# Mutating a minibinder against gluconate 5-dehydrogenase

The target, gluconate 5-dehydrogenase from Pseudomonadota: MAPRNRGKIVSIGSVMSKLGRPTIVPYTATKGAVALMTQGLAAELGKHNIQVNAIGPGYIVTELNKALIADETFSNWVKSRTPAGRWGETSELIGAAIFLSSEASDYVSGHLLMVDGGLTSVV

The starting binder: SLREERMEAIVARIMEAFGLSEEEARELAEEMIEAAEEGRLGVRIPVDDEEDLRELLANFIELLDADFPVLQFHFYDEGGKRYVSVSIPMPLD

The predicted pose of the binder on its target:
Amino acid sequence: MAPRNRGKIVSIGSVMSKLGRPTIVPYTATKGAVALMTQGLAAELGKHNIQVNAIGPGYIVTELNKALIADETFSNWVKSRTPAGRWGETSELIGAAIFLSSEASDYVSGHLLMVDGGLTSVV
Amino acid sequence: SLREERMEAIVARIMEAFGLSEEEARELAEEMIEAAEEGRLGVRIPVDDEEDLRELLANFIELLDADFPVLQFHFYDEGGKRYVSVSIPMPLD
Repeated sequence: MAPRNRGKIVSIGSVMSKLGRPTIVPYTATKGAVALMTQGLAAELGKHNIQVNAIGPGYIVTELNKALIADETFSNWVKSRTPAGRWGETSELIGAAIFLSSEASDYVSGHLLMVDGGLTSVV
Repeated sequence: SLREERMEAIVARIMEAFGLSEEEARELAEEMIEAAEEGRLGVRIPVDDEEDLRELLANFIELLDADFPVLQFHFYDEGGKRYVSVSIPMPLD
């Protein structure tokens, strides 16, 4: 083994795709469960030099939701609700996952990182 | 069925990510699901090259716009090499 035994656990939750499909309740409940699981695992595994984190995506451009993105009314709503004023790109999730899987995040553990353009920071 | 649709989506992404036949991809998909159900690490996938890791992530992230609430990635070293195991937690019935 390397001089420092290490591991990383990275969970990535569902992207936001549409308020009415799937329903908001299952998405919200899943995010909450992931956050609690992440905190518990980080507390348990920290002594083994294993960091545990999660990514909570916002509205992300994907192939499966291209038609939804092209819907001007829905897309304007997404942009108005998101402080960044735009959809996120999948490369922006990948970068977060690379960071959380790398030694650059060795002191980051137990965190749910929202990659959502500020969506969940507003009321 | 919803279960069959989810399985086919996983199989397609594994075929794309690894260049595997449909049968080989299905076997790997079943292992990823079973590993999550059993709380064990699944098949270990070498990720020594960051570009290969980025491609793997890109393919699996596309699943997240379907009925997959969470994907979990376990990164670890073994024998001086870096691996990832992908867990696809049980879909809610």

All structures and binding effects here are computed by a model, not measured.

1. Binder L57 and D65, in helix 3, rest against target I94, A97 and I98 and target L64, respectively; binder H74, in strand 2, touches target I9. What would you expect L57→Y, D65→E and H74→A to do to binding? Probably weaken it greatly, so the starting binder remains the parent, the best design so far. Y57 hydrogen-bonds to target S101 but leaves I94, E65 adds target T62, and A74 hardly reaches I9. Lost hydrophobic packing may outweigh the new bond.

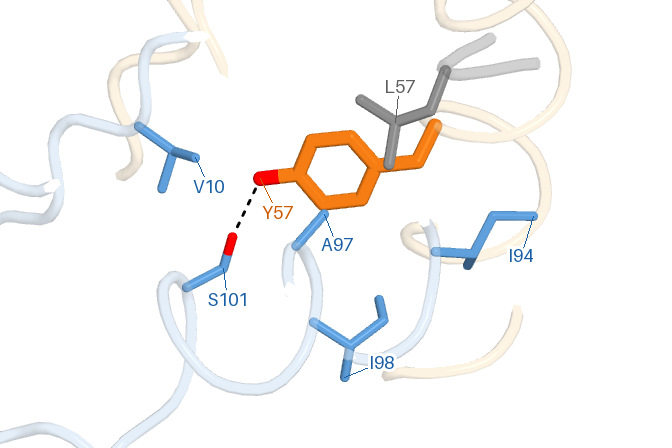
L57→Y near target I94, A97, I98 and S101, with old side chains gray, new ones orange and target residues blue. Only one of the repeated predictions is pictured each time, with dashes for its possible hydrogen bonds; only those that persist from model to model count as bonds in the text.

2. Binder loop residue A66 has no steady contact, while F75 in strand 2 pairs with target K8's backbone and lies against K8, V10 and S101. Do A66→F and F75→Y improve the binder? It appears not; predicted binding worsens. F66 reaches target Y59, L68 and F74, but Y75 loses side-chain packing with target K8 and V10. Its hydroxyl may fit poorly there, though either mutation could be responsible.

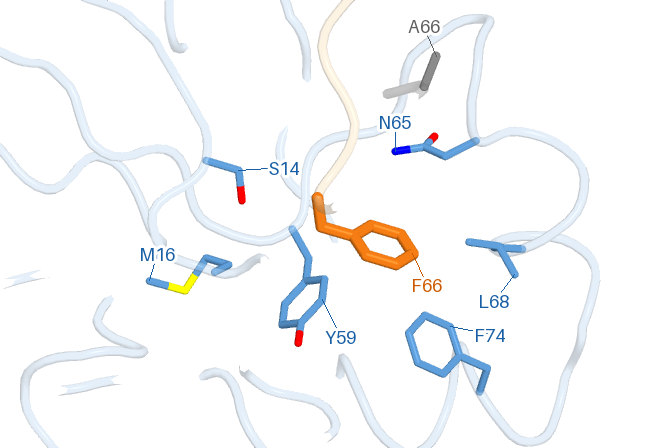
A66→F near target S14, Y59, L68 and F74, with the old binder laid onto the new pose.

3. Binder E16, in helix 1, has no steady target contact. Might E16→R be expected to bind more poorly? No; binding should be similar, and the parent stays. R16 only grazes target L64, probably too peripheral for the charge reversal to matter.

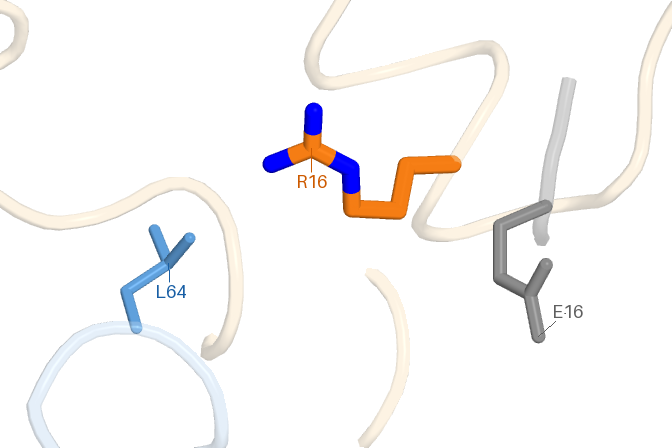
E16→R near target L64, with the old binder laid onto the new pose.

4. Binder loop residue P69 makes backbone bonds to target S14, V70 in strand 2 brushes target S11 through G13 and V34, and H74 touches target I9. Consider P69→L, V70→T and H74→R. Do they raise, lower or preserve predicted binding? They raise it, giving a new parent. L69 and R74 keep their predecessors' contacts, T70 leaves V34, and binder D67 now engages target S14 and K18. Removing proline may let the loop settle, but no mutation is isolated.

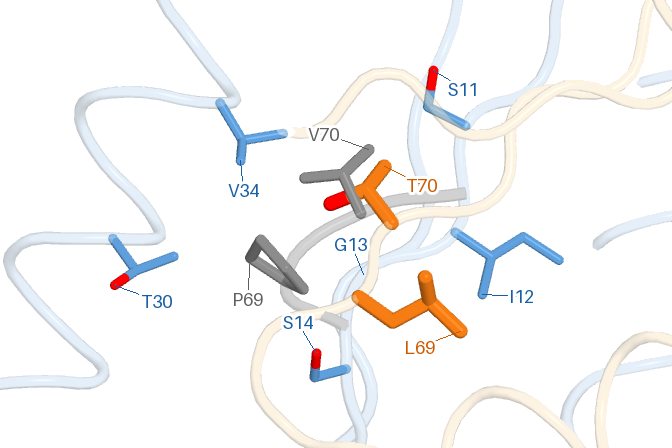
P69→L and V70→T near target S11 through S14 and V34.

5. Binder E16 grazes target E63, binder L64 in helix 3 packs against target I12, and the backbone of binder F68 bonds to target S14. Would E16→D, L64→N and F68→M be preferred over the parent? No, the parent is predicted to bind far better. The variant cannot be placed reliably. Polar asparagine facing hydrophobic I12 is a plausible culprit.

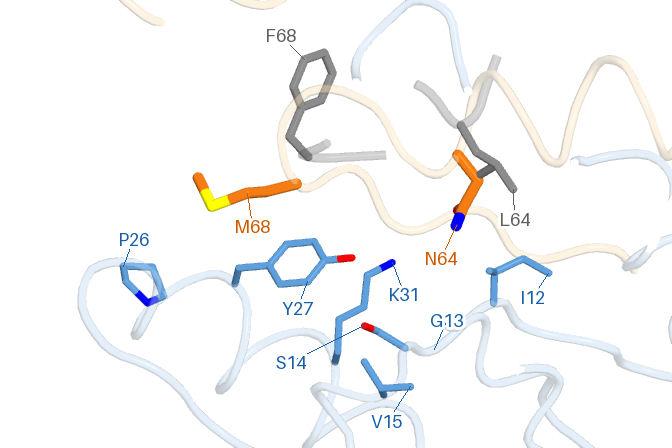
L64→N and F68→M near target I12, G13, S14 and V15.

6. Binder L57 covers target I94, A97 and I98. What should L57→V do to binding? Probably weaken it. V57 barely reaches I94 and A97, and binder Q72 and R74 lose contacts with target S11 and I9. Valine seems too short to fill this hydrophobic site.

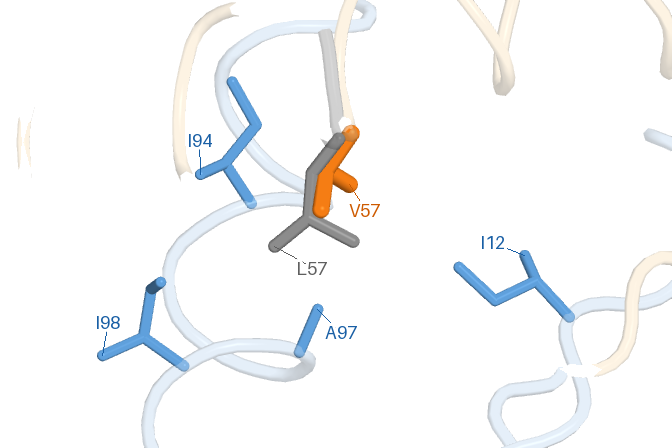
L57→V near target I94, A97 and I98.

7. Binder D65 hydrogen-bonds to target T62 and L64; binder F73, in strand 2, pairs with target V10's backbone and packs against I12. Is the binder improved by D65→N and F73→D? It appears not; predicted binding falls sharply, with no dependable pose. A carboxylate beside I12 is likely costly, although N65 may contribute.

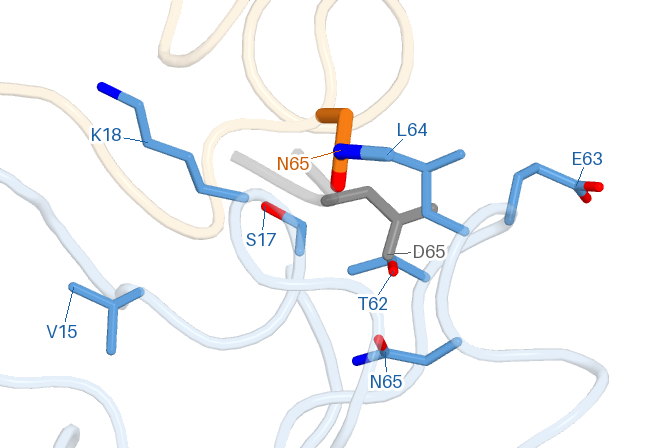
D65→N near target T62, E63 and L64.

8. Binder E16 skims target E63, and binder F75 sits against target K8, V10 and S101. Might E16→P with F75→L be expected to bind more poorly? Yes, much more poorly, and the model finds no convincing arrangement. Proline could disrupt helix 1, and leucine lacks the ring's broad face.

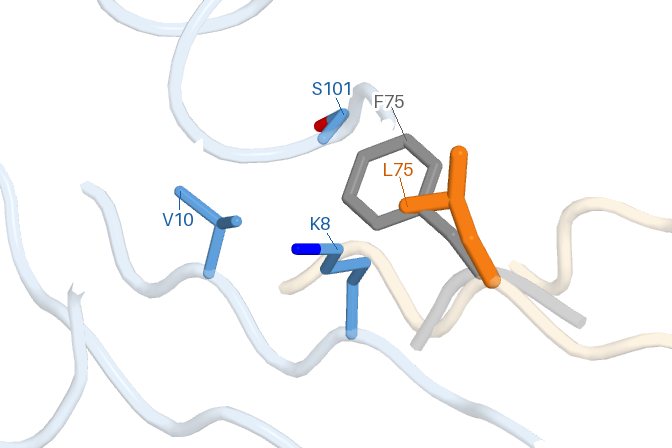
F75→L near target K8, V10 and S101.

9. In helix 3, binder R54 lies across target I94 and I98, and binder E62 brushes target E63 and T90. Binder Q72, in strand 2, touches target I9 and hydrogen-bonds to S11. Do R54→Q, E62→N and Q72→N raise, lower or preserve predicted binding? They lower it greatly, leaving the pose uncertain. All three side chains are shorter and may no longer reach their partners.

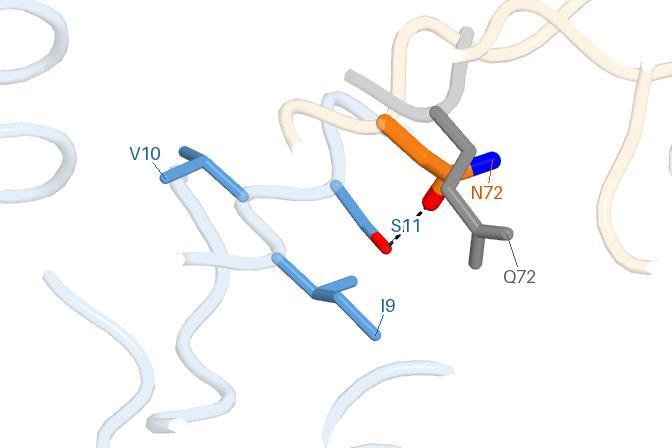
Q72→N near target I9, V10 and S11.

10. Binder loop residues A66 and F68 bond to target S14 through their backbones. Would A66→V with F68→E be preferred over the parent? Yes, it is predicted to bind better and becomes the parent. Both backbone bonds persist, and binder E62 packs against target E63, while binder D65 and D67 lose bonds to target T62 and S14. These contacts do not explain the gain.

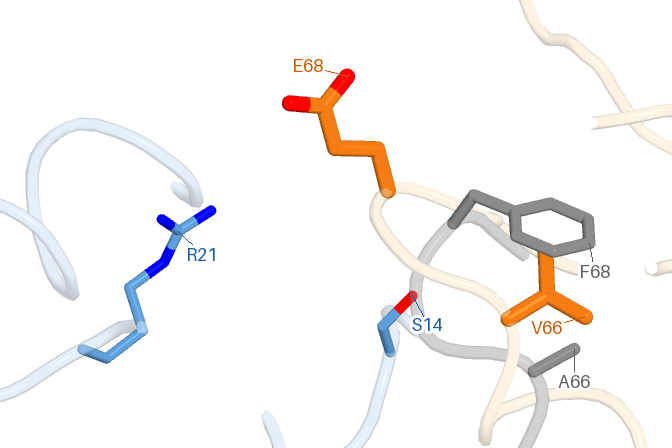
A66→V and F68→E near target S14 and R21.

11. Binder D65 now only skims the target around V15, K18 and T62, while binder F73 still pairs with target V10 and covers I12. What would you expect of D65→M with F73→A? Probably far weaker binding. No reliable pose emerges. Alanine would leave a gap over I12, which may matter more than methionine's added bulk.

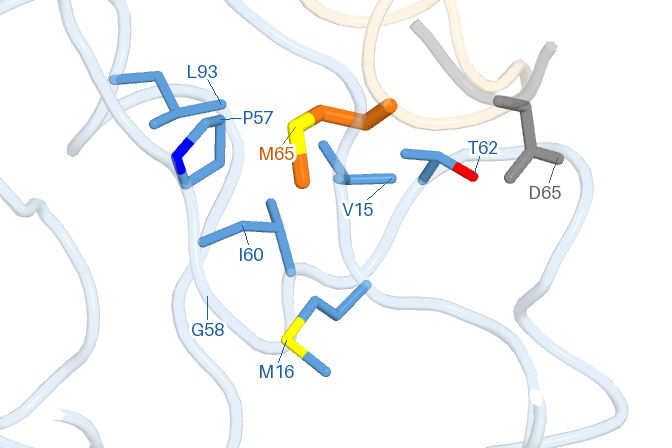
D65→M near target V15, M16 and T62, with the variant laid onto the earlier design's pose.

12. Binder D65, at the end of helix 3, touches the target only lightly. Is D65→P an improvement? It appears not; predicted binding worsens. P65 packs against target L64, but binder E62 loses packing with target E63 and binder L69 loses a bond to target S14. Rigid proline, which has no backbone NH, may distort the turn into the loop.

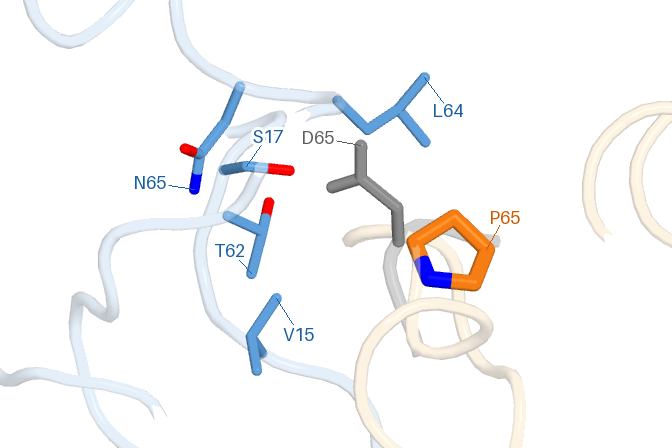
D65→P near target V15, T62 and L64.

13. Binder D77, in strand 2, just grazes target R4. Might D77→E be expected to bind more poorly? No; binding should be similar, and the parent stands. E77 makes no steady contact, so lengthening this outlying acid seems to matter little.

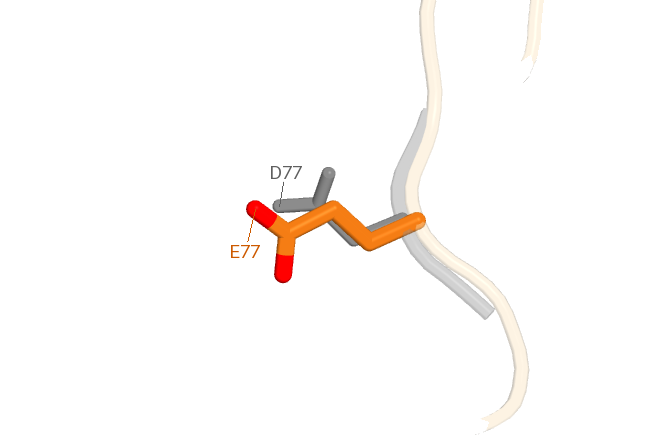
D77→E, with no target residue close enough to be drawn.

14. Binder R74 now only brushes target K8 and I9. Consider R74→Q. Does it raise, lower or preserve predicted binding? It preserves it, and the parent is unchanged. Q74 touches target M1, and the positive charge appears dispensable.

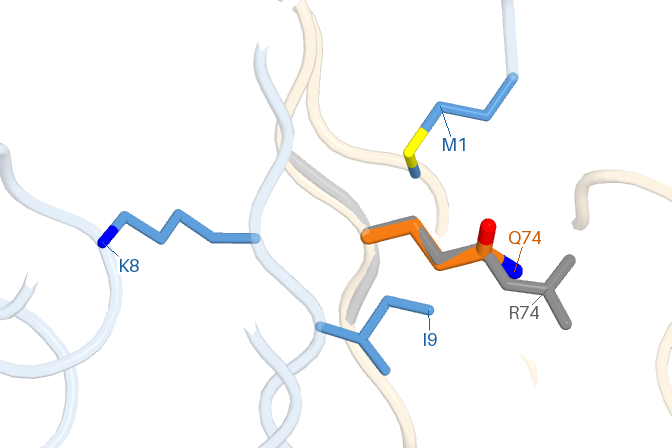
R74→Q near target M1, K8 and I9.

15. Binder L53, in helix 3, rests on target I98; binder F73 pairs with target V10 and covers I12. Would L53→M with F73→W be preferred over the parent? No, the parent is predicted to bind far better. Both keep their contacts, and W73 adds packing with V10, but binder L57 loses target I94. The larger ring may push the helix aside, though M53 is not tested alone.

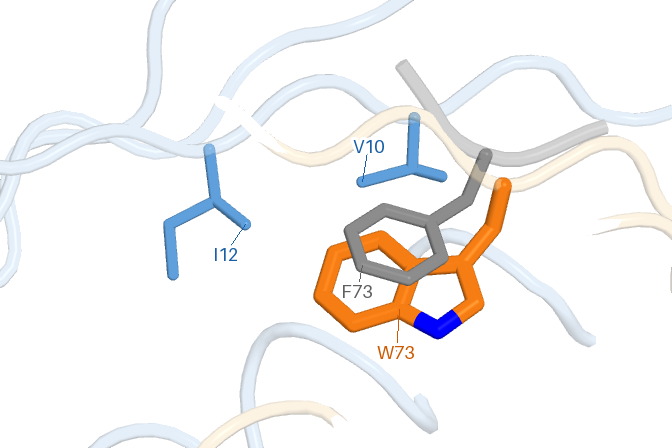
F73→W near target V10 and I12.

16. Binder E16 grazes target L64, binder L53 meets target I98, and binder F75 contacts target K8, V10 and S101. What should E16→Q, L53→Y and F75→M do to binding? Probably weaken it. Q16 packs against target L64 and Y53 adds a hydrogen bond to target S101, but M75 keeps only its backbone pairing. The new contacts apparently cannot make up for the ring's packing.

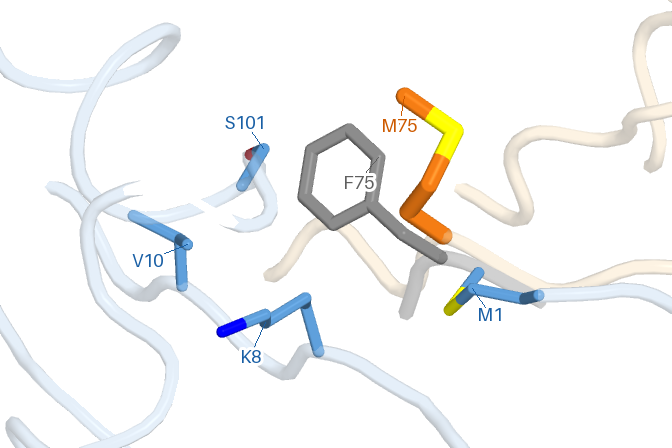
F75→M near target K8, V10 and S101.

17. Binder E50, in helix 3, leans on target I98. Is the binder improved by E50→L? It appears not; predicted binding hardly changes, and the parent is retained. L50 also touches I98, while binder R54 loses target I94 and binder D65 regains target T62. Glutamate's carbon chain may already supply enough packing.

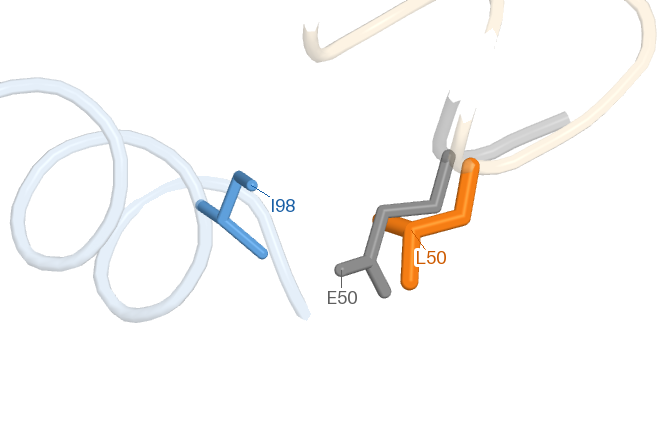
E50→L near target I98.

18. Binder T70 lightly touches target S11, I12, G13 and V34. Might T70→V be expected to bind more poorly? No; it should bind better, and it becomes the parent. V70 packs against V34, and binder D65 against target T62. Trading a hydroxyl for a methyl likely suits the nonpolar V34. This reversal suggests that trial 4's gain came from P69→L, H74→R or both.

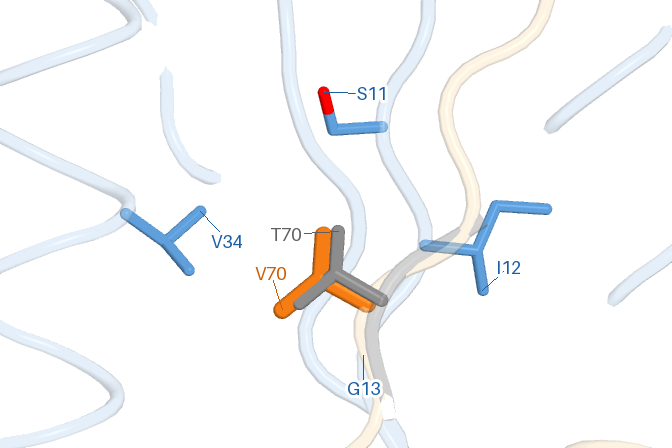
T70→V near target S11, I12, G13 and V34.

19. Binder V66 makes a backbone bond to target S14, and binder F75 lies against target K8, V10 and S101. Do V66→A and F75→L raise, lower or preserve predicted binding? They lower it greatly. A66 loses the S14 bond, L75 loses V10, and the pose shifts, taking binder E50 and L53 off target I98 despite a new salt bridge between binder D77 and target R6. Since earlier parents tolerated A66, suspicion falls more on L75.

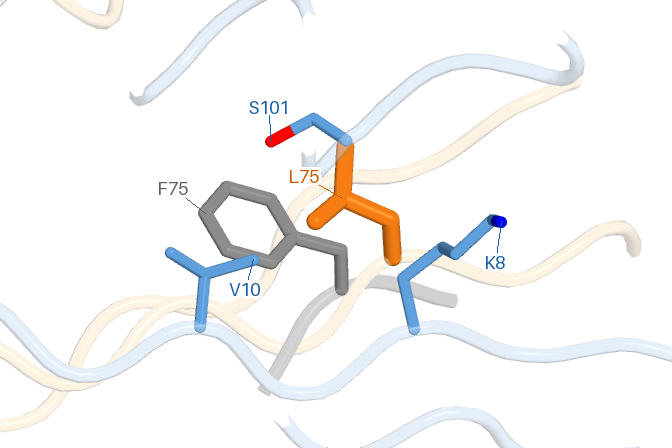
F75→L near target K8, V10 and S101.

The best design comes from trial 18. It carries A66→V, F68→E, P69→L and H74→R, has a confidently modelled interface, and is predicted to bind far better than the starting binder.

Its sequence: SLREERMEAIVARIMEAFGLSEEEARELAEEMIEAAEEGRLGVRIPVDDEEDLRELLANFIELLDVDELVLQFRFYDEGGKRYVSVSIPMPLD

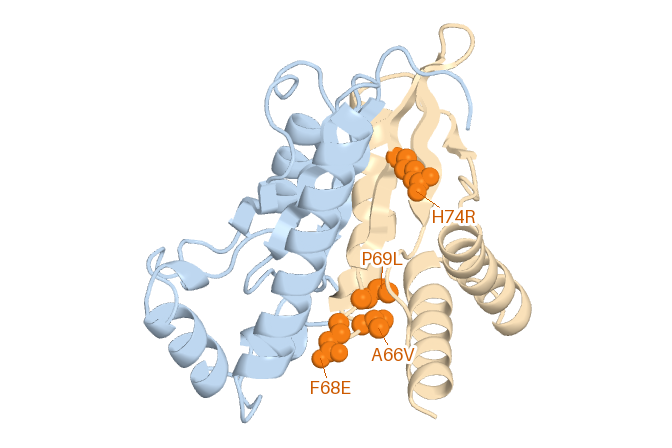
The final complex, with the target pale blue, the binder pale orange and side chains that differ from the start as orange spheres.

The predictions favor a binder strand whose L71, F73 and F75 pair by backbone with target I12, V10 and K8, with binder Q72 bonding to target S11. Phenylalanine looks best at 73 and 75: every replacement fared worse, though always alongside other mutations. Binder position 70 prefers valine to threonine against target V34, and binder P89 and M90 add nonpolar contact around target M37.

Helix 3 should offer hydrophobic side chains, with binder L53, L57 and I61 along the target's L93 to I98 surface and binder L64 against target I12. The following loop holds target S14 through its backbone, and is favored with V66, E68 and L69, whose separate contributions are unknown. Binder positions 16, 50, 74 and 77 each tolerate the single substitution tested alone. The predictions argue against shortening L57, placing proline at 65, putting polar groups against target I12, and giving up hydrophobic packing for an extra hydrogen bond.